# Tuning a nanobody against a bacterial PH domain-containing protein

The target was a PH domain-containing protein from a Microscillaceae bacterium, possibly a single domain of it.

Target sequence: MEKIEFAYVNTFGFQKNENLFVFKLLGQDQEFYIALDNLAAKTWIVKIVQCYREYVNLSFVFDSQFQVINIIE

Starting nanobody: QVQLVESGGGSVQAGGSLRLSCAASGSGYIINVFGWFRQAPGKEREGVAALVASSGETYYANSVKGRFTVSLDNAKNTVYLQMNSLKPEDTALYYCAAIARPRGAGRSGRRPVYWGQGTQVTVSA

Here is the predicted structure of the unmutated complex.
């Protein structure tokens, strides 16, 4: 049930009215999501922002609804 | 610099098994995550399996879960993909990949994905 990506983060933003953090990976048009009430959300968002700023590839695992299950540095 | 060399590809009939190997070499690096990816003609490359080097935790694409197993032999610095119950739709060029950092590097700095050359897997009906 997982999608696995090794990638750079291309763009990101908050959709506060949906309680979501939304991002895209470089070279893909697909949107990926983190629910802001997820206990790991703060940690994952910090990694994504650092990946974006510093050009660090991350390993992403997503569920079938494109929500983050894990992010590995 | 990390060098990845795949082997073990070939042709097999549906229902068969193959084991892919990926030998990692190079000095002065720490591999964080190994991955197996595949690309069929006319399709985008897709992730198949990943293994976190430090914890041994594994992840699988839904299409291969229960049929494929990724493992690591630390002594040989070699990651494997055991592929069982193969289907024609598993036909693809299979790549080993790794995210690695130079030993002593902190959080900053570039960490490219290192890719192998690929090994062909063909599954006939």
């Amino acid at each position: 049930m997982e999608k696995i990506e090794f990638a750079y983060v291309n763009t990101f933003g908050f959709q506060k009215n949906e309680n979501l953090f939304v991002f895209k990976l470089l070279g893909q048009d697909q949107e990926f999501y983190i629910a802001l009430d997820n206990l790991a959300a703060k940690t994952w968002i910090v990694k994504i922002v650092q990946c974006y700023r510093e050009y660090v590839n991350l390993s992403f695992v997503f569920d079938s609804q494109f929500q983050v299950i894990n992010i590995i540095e | 610099q990390v060098q990845l060399v795949e082997s073990g590809g070939g042709s097999v009939q549906a229902g068969g098994s193959l084991r892919l190997s990926c030998a990692a070499s190079g000095s002065g690096y720490i591999i964080n995550v190994f991955g197996w990816f595949r690309q069929a003609p006319g399709k985008e490359r897709e992730g198949v399996a990943a293994l976190v080097a430090s914890s041994g935790e594994t992840y699988y694409a839904n299409s291969v879960k229960g049929r494929f197993t990724v493992s690591l032999d630390n002594a040989k610095n070699t990651v494997y993909l055991q592929m069982n119950s193969l289907k024609p739709e598993d036909t693809a060029l299979y790549y080993c990949a790794a995210i690695a950092r130079p030993r002593g590097a902190g959080r900053s700095g570039r960490r490219p994905v290192y890719w192998g050359q690929g090994t062909q897997v063909t599954v006939s009906a």

The modeled site lay mostly on target strands, around Ile4, Phe6, Ser59 and Ile72, with loop residues including Asn57 and Glu73. Numbering is sequential along each chain and follows no antibody scheme.

All structures and binding effects were computed, not measured. Each candidate was built from the parent, the best design so far.

## Candidate 1: G35F, V113S

G35F in CDR1 and V113S in CDR3 altered a starting nanobody with no reliable placement on the target. Modeling suggested looser binding, so the start remained the parent. The candidate could not be placed either, leaving no contacts to explain this.

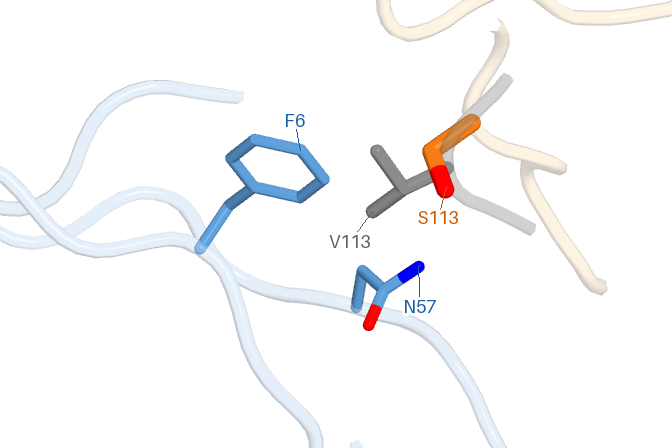
V113S is shown with the old side chain gray, the new one orange, and target Phe6 and Asn57 blue. Dashes in these pictures mark polar contacts in a single prediction; the text goes by what most predictions agree on, which may be fewer bonds.

## Candidate 2: N32R, V52G, G109H

N32R, V52G and G109H changed one residue per CDR, none with established contacts. Predicted binding was stronger, and this became the parent. Arg32 formed a salt bridge with target Glu73, Gly52 grazed target Ile72 and Glu73, and His109 brushed target Tyr55. Charge pairing and reduced bulk may together have accommodated the target's acidic end.

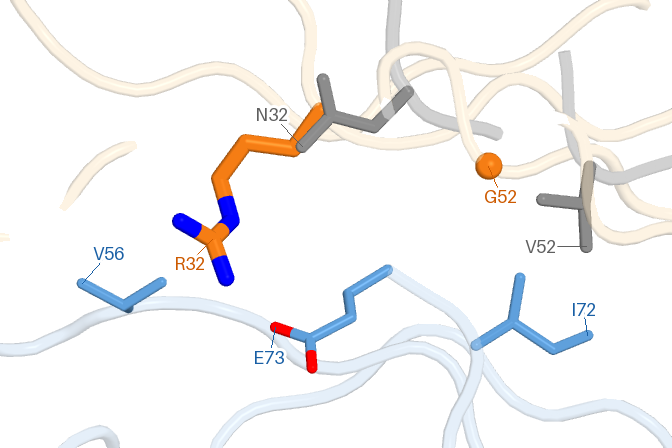
N32R and V52G are shown with target Val56, Ile72 and Glu73.

## Candidate 3: G52Y, H109D

G52Y and H109D replaced the residues grazing target Ile72, Glu73 and Tyr55. The interface was predicted to bind worse, and the parent stayed. No dependable placement emerged; tyrosine may have crowded the target's end, or aspartate repelled its acidic surface.

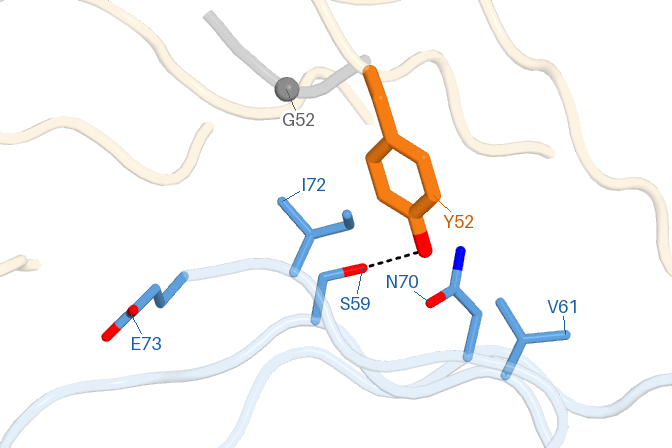
G52Y is shown with target Asn70, Ile72 and Glu73.

## Candidate 4: I30T, I99V, V113L

I30T changed a CDR1 residue without steady contacts. In CDR3, I99V shortened a side chain resting against target Phe6, Asn57, Leu58 and Ser59, while V113L lengthened one against Phe6. The modeled complex suggested tighter binding, and all were kept.

Val99 and Leu113 both met target Phe6. Binder Ala50, Asn62 and Arg111 gained contacts with target Ile4, Met1 and Val56 respectively, while binder Val33, Ser55 and Glu57 lost theirs with target Ser59, Glu73 and Asn70. Redistributing hydrophobic bulk probably let the interface resettle.

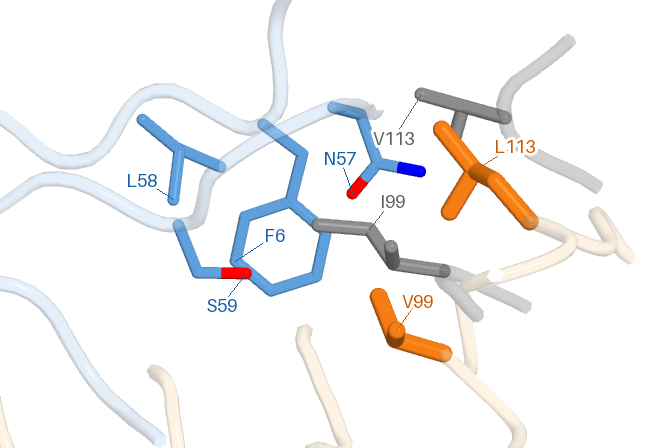
I99V and V113L are shown with target Phe6, Asn57, Leu58 and Ser59.

## Candidate 5: V33T, G35V, Y59D

V33T changed a residue against target Phe6 and Ile72, and G35V one skimming Phe6. Y59D replaced a CDR2 ring that covered target Val61 and Ile72 and hydrogen-bonded to Asn70. Computed binding was far weaker, and the swaps were dropped. Placement became uncertain, plausibly because polar groups suited this hydrophobic patch poorly.

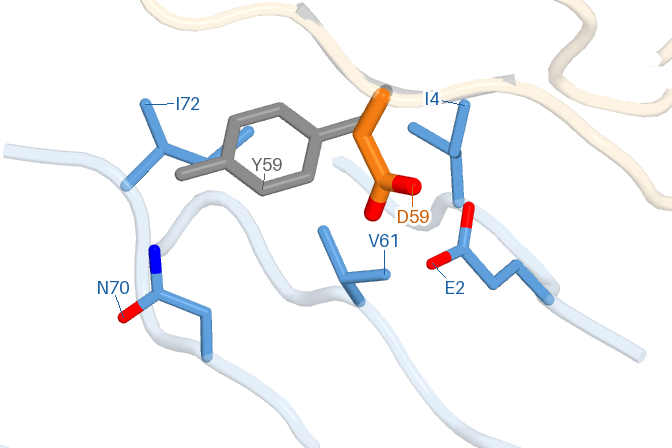
Y59D is overlaid on the parent's pose with target Val61, Asn70 and Ile72.

## Candidate 6: R32A, E57R, L113F

R32A and E57R replaced residues by then only brushing target Glu73 and Asn70 respectively; L113F enlarged one against target Phe6. The modeled interface bound far worse, so the parent stood. Without a trustworthy pose, lost charge pairing and crowding were only guesses.

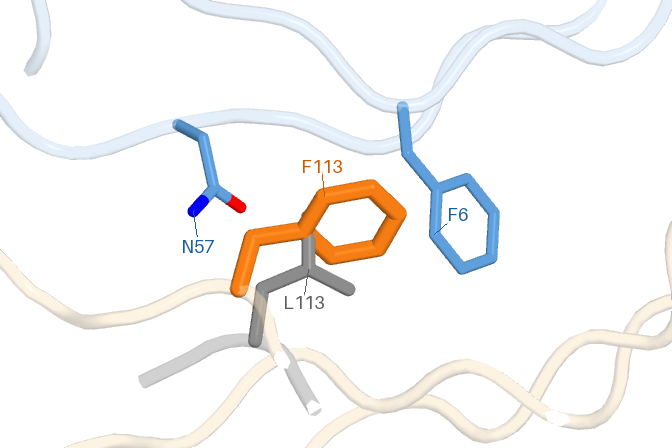
L113F is shown with target Phe6 and Asn57.

## Candidate 7: Y29F, G106S, P112L

Y29F in CDR1, with G106S and P112L in CDR3, changed residues lacking persistent target contacts. Modeling indicated tighter binding, making this the parent. Only Leu112 reached the target, lightly, at Asn57. That explained little, though exchanging glycine and proline might have reshaped the loop.

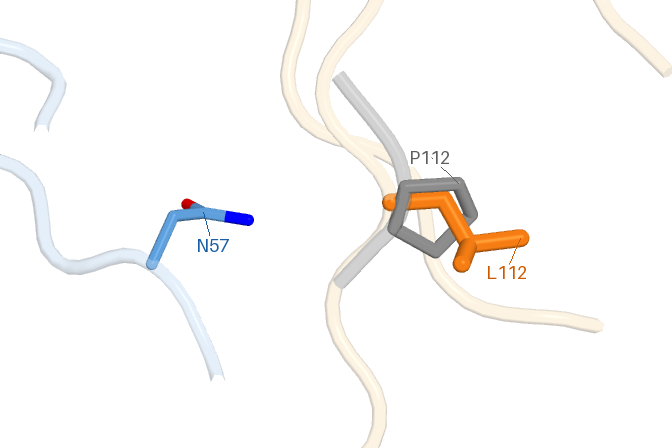
P112L is shown with target Asn57.

## Candidate 8: G52V, H109G, L112P

G52V, H109G and L112P restored starting residues. Gly52 had skimmed target Ile72, His109 target Gln50, Glu54 and Val56, and Leu112 target Asn57. Predicted binding was far weaker, and the reversions were discarded. The nanobody had no settled position. Earlier parents had docked with Pro112, so the other swaps seemed likelier causes.

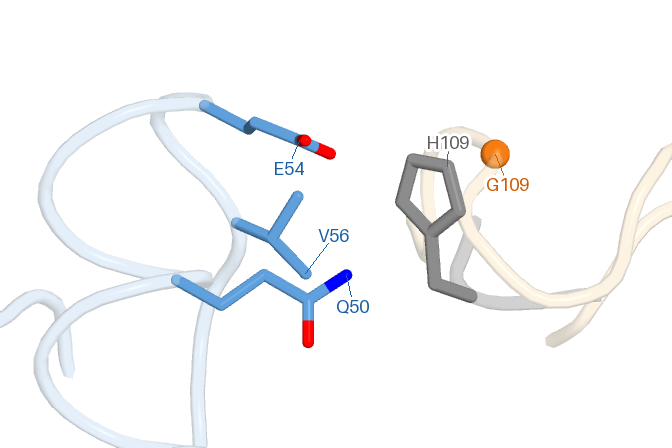
H109G is overlaid on the parent's pose with target Gln50, Glu54 and Val56.

## Candidate 9: F34V, A100L

F34V shrank a CDR1 residue grazing target Phe6, and A100L enlarged a CDR3 residue without steady contacts. The interface was predicted to bind better, and both were carried forward. Val34 still grazed Phe6 and Leu100 found no lasting partner, so the contacts did not explain the gain.

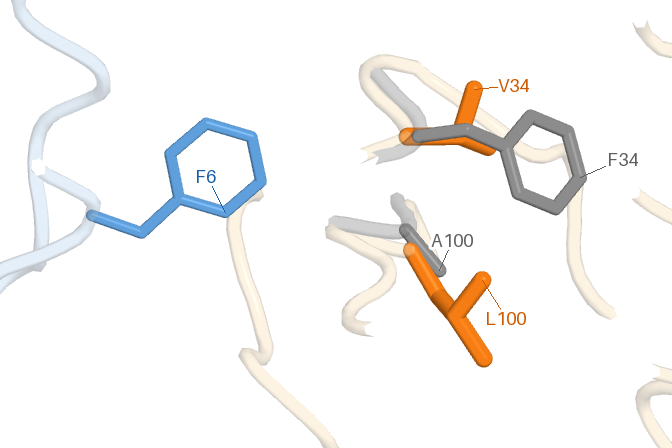
F34V and A100L are shown with target Phe6.

## Candidate 10: G35I, A97E, L113T

G35I, A97E and L113T all bordered target Phe6: Gly35 had touched it lightly, Ala97 and Leu113 closely, with Leu113 also meeting target Asn57. Modeling suggested much looser binding, and none was kept. No reliable pose remained, perhaps because bulk and charge spoiled the ring's nonpolar surroundings.

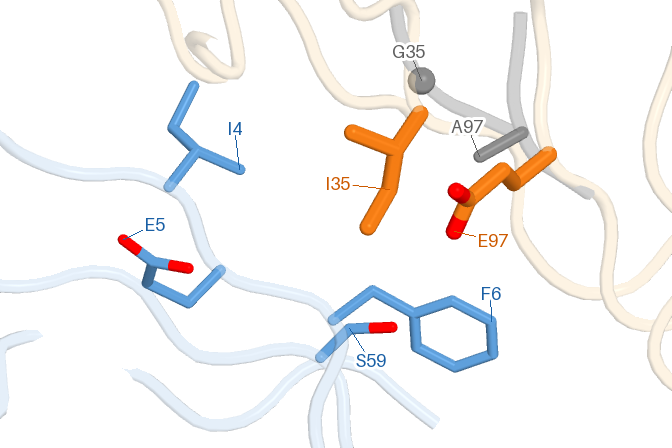
G35I and A97E are shown with target Ile4, Glu5, Phe6 and Ser59.

## Candidate 11: G35A, Y59F, L112F

G35A and L112F enlarged residues brushing target Phe6 and Asn57 respectively. Y59F removed the hydroxyl from a tyrosine that lay against target Met1, Val61 and Ile72 and hydrogen-bonded to Asn70. Expected binding was far weaker, leaving the parent unchanged. Docking was uncertain; the missing hydroxyl or either enlargement could have been responsible.

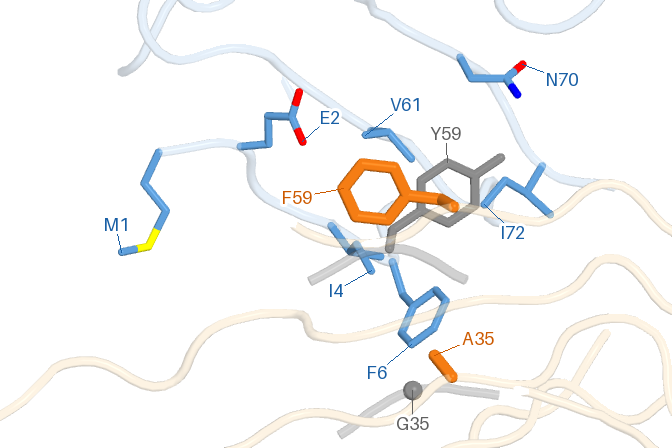
Y59F and G35A are shown with target Phe6, Val61, Asn70 and Ile72.

## Candidate 12: G35Q, Y59F, S108D

G35Q and Y59F revisited the residues by target Phe6 and Asn70, while S108D replaced a CDR3 serine skimming target Glu54 and Val56. The computed interface bound far worse, and the parent stayed. In a different pose, Gln35 hydrogen-bonded to the target's Phe6 backbone, Phe59 met target Phe6 and Asn57, and Asp108 had no steady partner. Crowding, the lost hydroxyl or repulsion from Glu54 may have displaced the nanobody.

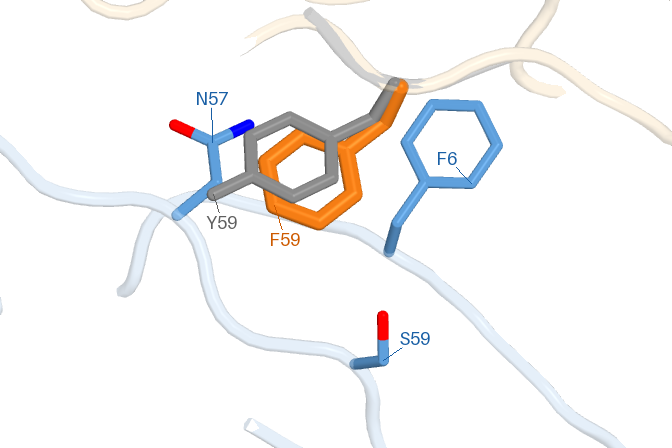
Y59F is shown with target Phe6, Asn57 and Ser59, the parent overlaid on the new pose.

## Candidate 13: V34F, R111Q

V34F reverted a residue grazing target Phe6. R111Q replaced a CDR3 arginine that leaned on target Val56 and hydrogen-bonded to Asn57, Ser59 and the Glu73 backbone. The modeled complex suggested much looser binding, and both were dropped. Phe34 still grazed Phe6 and binder Asn62 gained contact with target Met1, but Gln111 merely brushed target Tyr8. Since earlier parents tolerated Phe34, losing arginine's network probably mattered most.

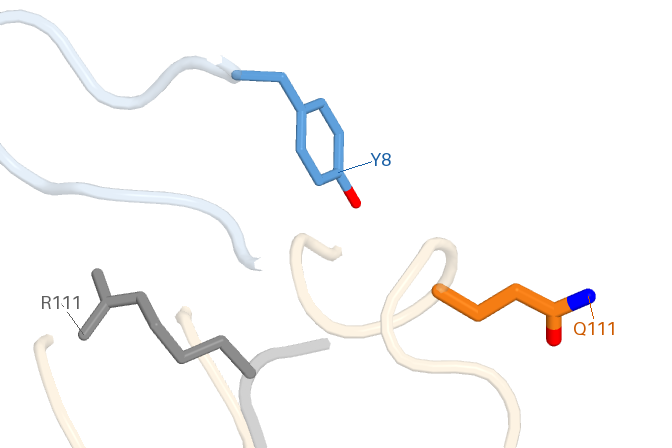
R111Q is shown with target Tyr8, the parent overlaid on the new pose.

## Candidate 14: G35A, G52Y, R111T

G35A and G52Y added side chains beside target Phe6 and Ile72, while R111T replaced the arginine bonded to target Asn57, Ser59 and Glu73. Predicted binding was far weaker, so the parent remained. No convincing placement appeared. Threonine likely lacked arginine's reach, and filling the glycine positions may have added clashes.

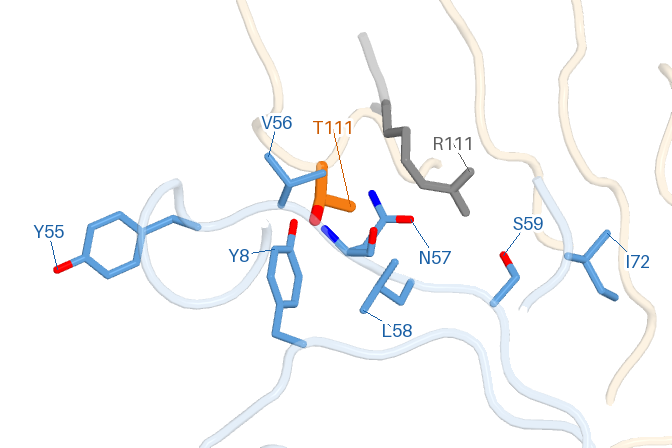
R111T is overlaid on the parent's pose with target Val56, Asn57 and Ser59.

## Candidate 15: V99L, R111H, L113Y

V99L changed a residue skimming target Phe6, Asn57 and Ser59, R111H the same networked arginine, and L113Y the leucine against Phe6 and Asn57. The modeled interface bound far worse, and nothing was kept. Tyr113 added contact with target Leu58 and hydrogen bonds to Ser59, but His111 retained only target Val56, and Leu99 disengaged. The new bonds apparently could not offset the losses.

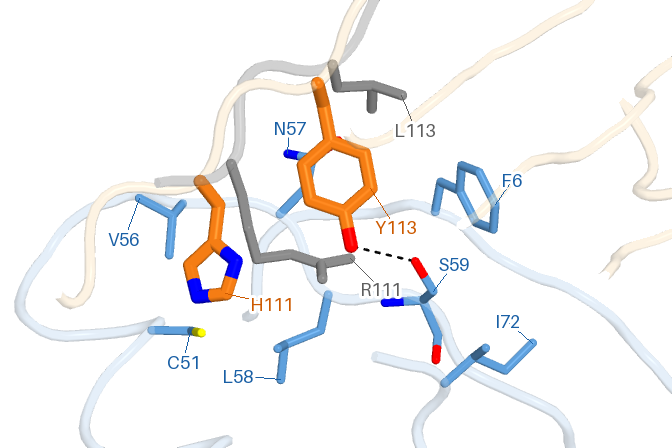
R111H and L113Y are shown with target Phe6, Val56, Asn57, Leu58 and Ser59.

## Candidate 16: T58A, S108R, L113A

T58A changed a CDR2 residue without steady contacts, S108R one brushing target Glu54 and Val56, and L113A the leucine against target Phe6 and Asn57. Modeling suggested much looser binding, and the parent stood. Ala58 stayed unengaged, Arg108 grazed Glu54, and Ala113 lost Phe6. Binder Arg111 also lost its hydrogen bond to target Ser59 and some bonding to Asn57, so leucine may have helped position it.

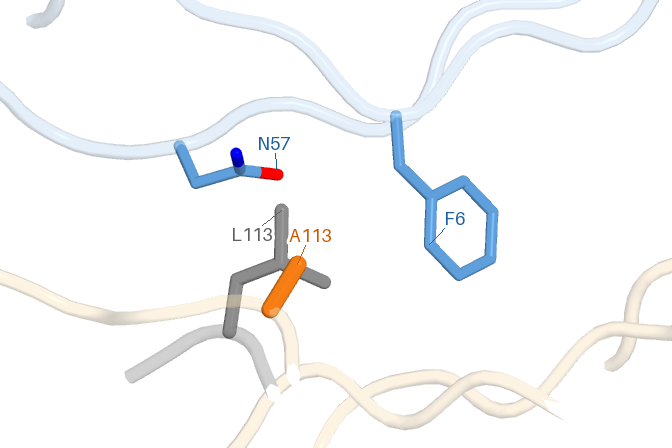
L113A is shown with target Phe6 and Asn57.

## The resulting design

Candidate 9 was best overall, with a confidently modeled interface and far better predicted binding than the start. It carried Y29F, I30T, N32R, F34V, V52G, I99V, A100L, G106S, G109H, P112L and V113L.

Final sequence: QVQLVESGGGSVQAGGSLRLSCAASGSGFTIRVVGWFRQAPGKEREGVAALGASSGETYYANSVKGRFTVSLDNAKNTVYLQMNSLKPEDTALYYCAAVLRPRGASRSHRRLLYWGQGTQVTVSA

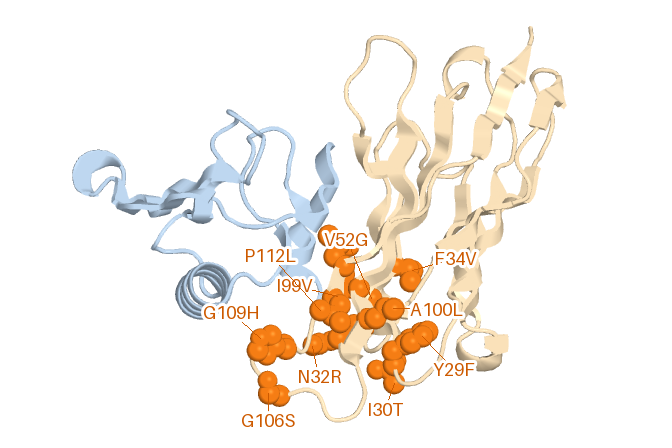
The whole complex is shown with the target pale blue, the binder pale orange and changed side chains as orange spheres.

## What this target wants

The predictions favored a nonpolar cradle for target Phe6, built from binder Val33, framework Phe37, Ala50, Ala97 and Leu113. Alongside it, they favored Arg111 reaching target Asn57, Ser59 and Glu73, Arg32 bonding to the Glu73 backbone, and Tyr59 covering target Met1, Val61 and Ile72 while bonding to Asn70.

They disfavored candidates that added side chains at binder Gly35 or Gly52, put charge at position 97, replaced Tyr59 or Arg111, or made position 113 aromatic, polar or tiny. Because swaps always came in groups, each single-position preference remains an inference.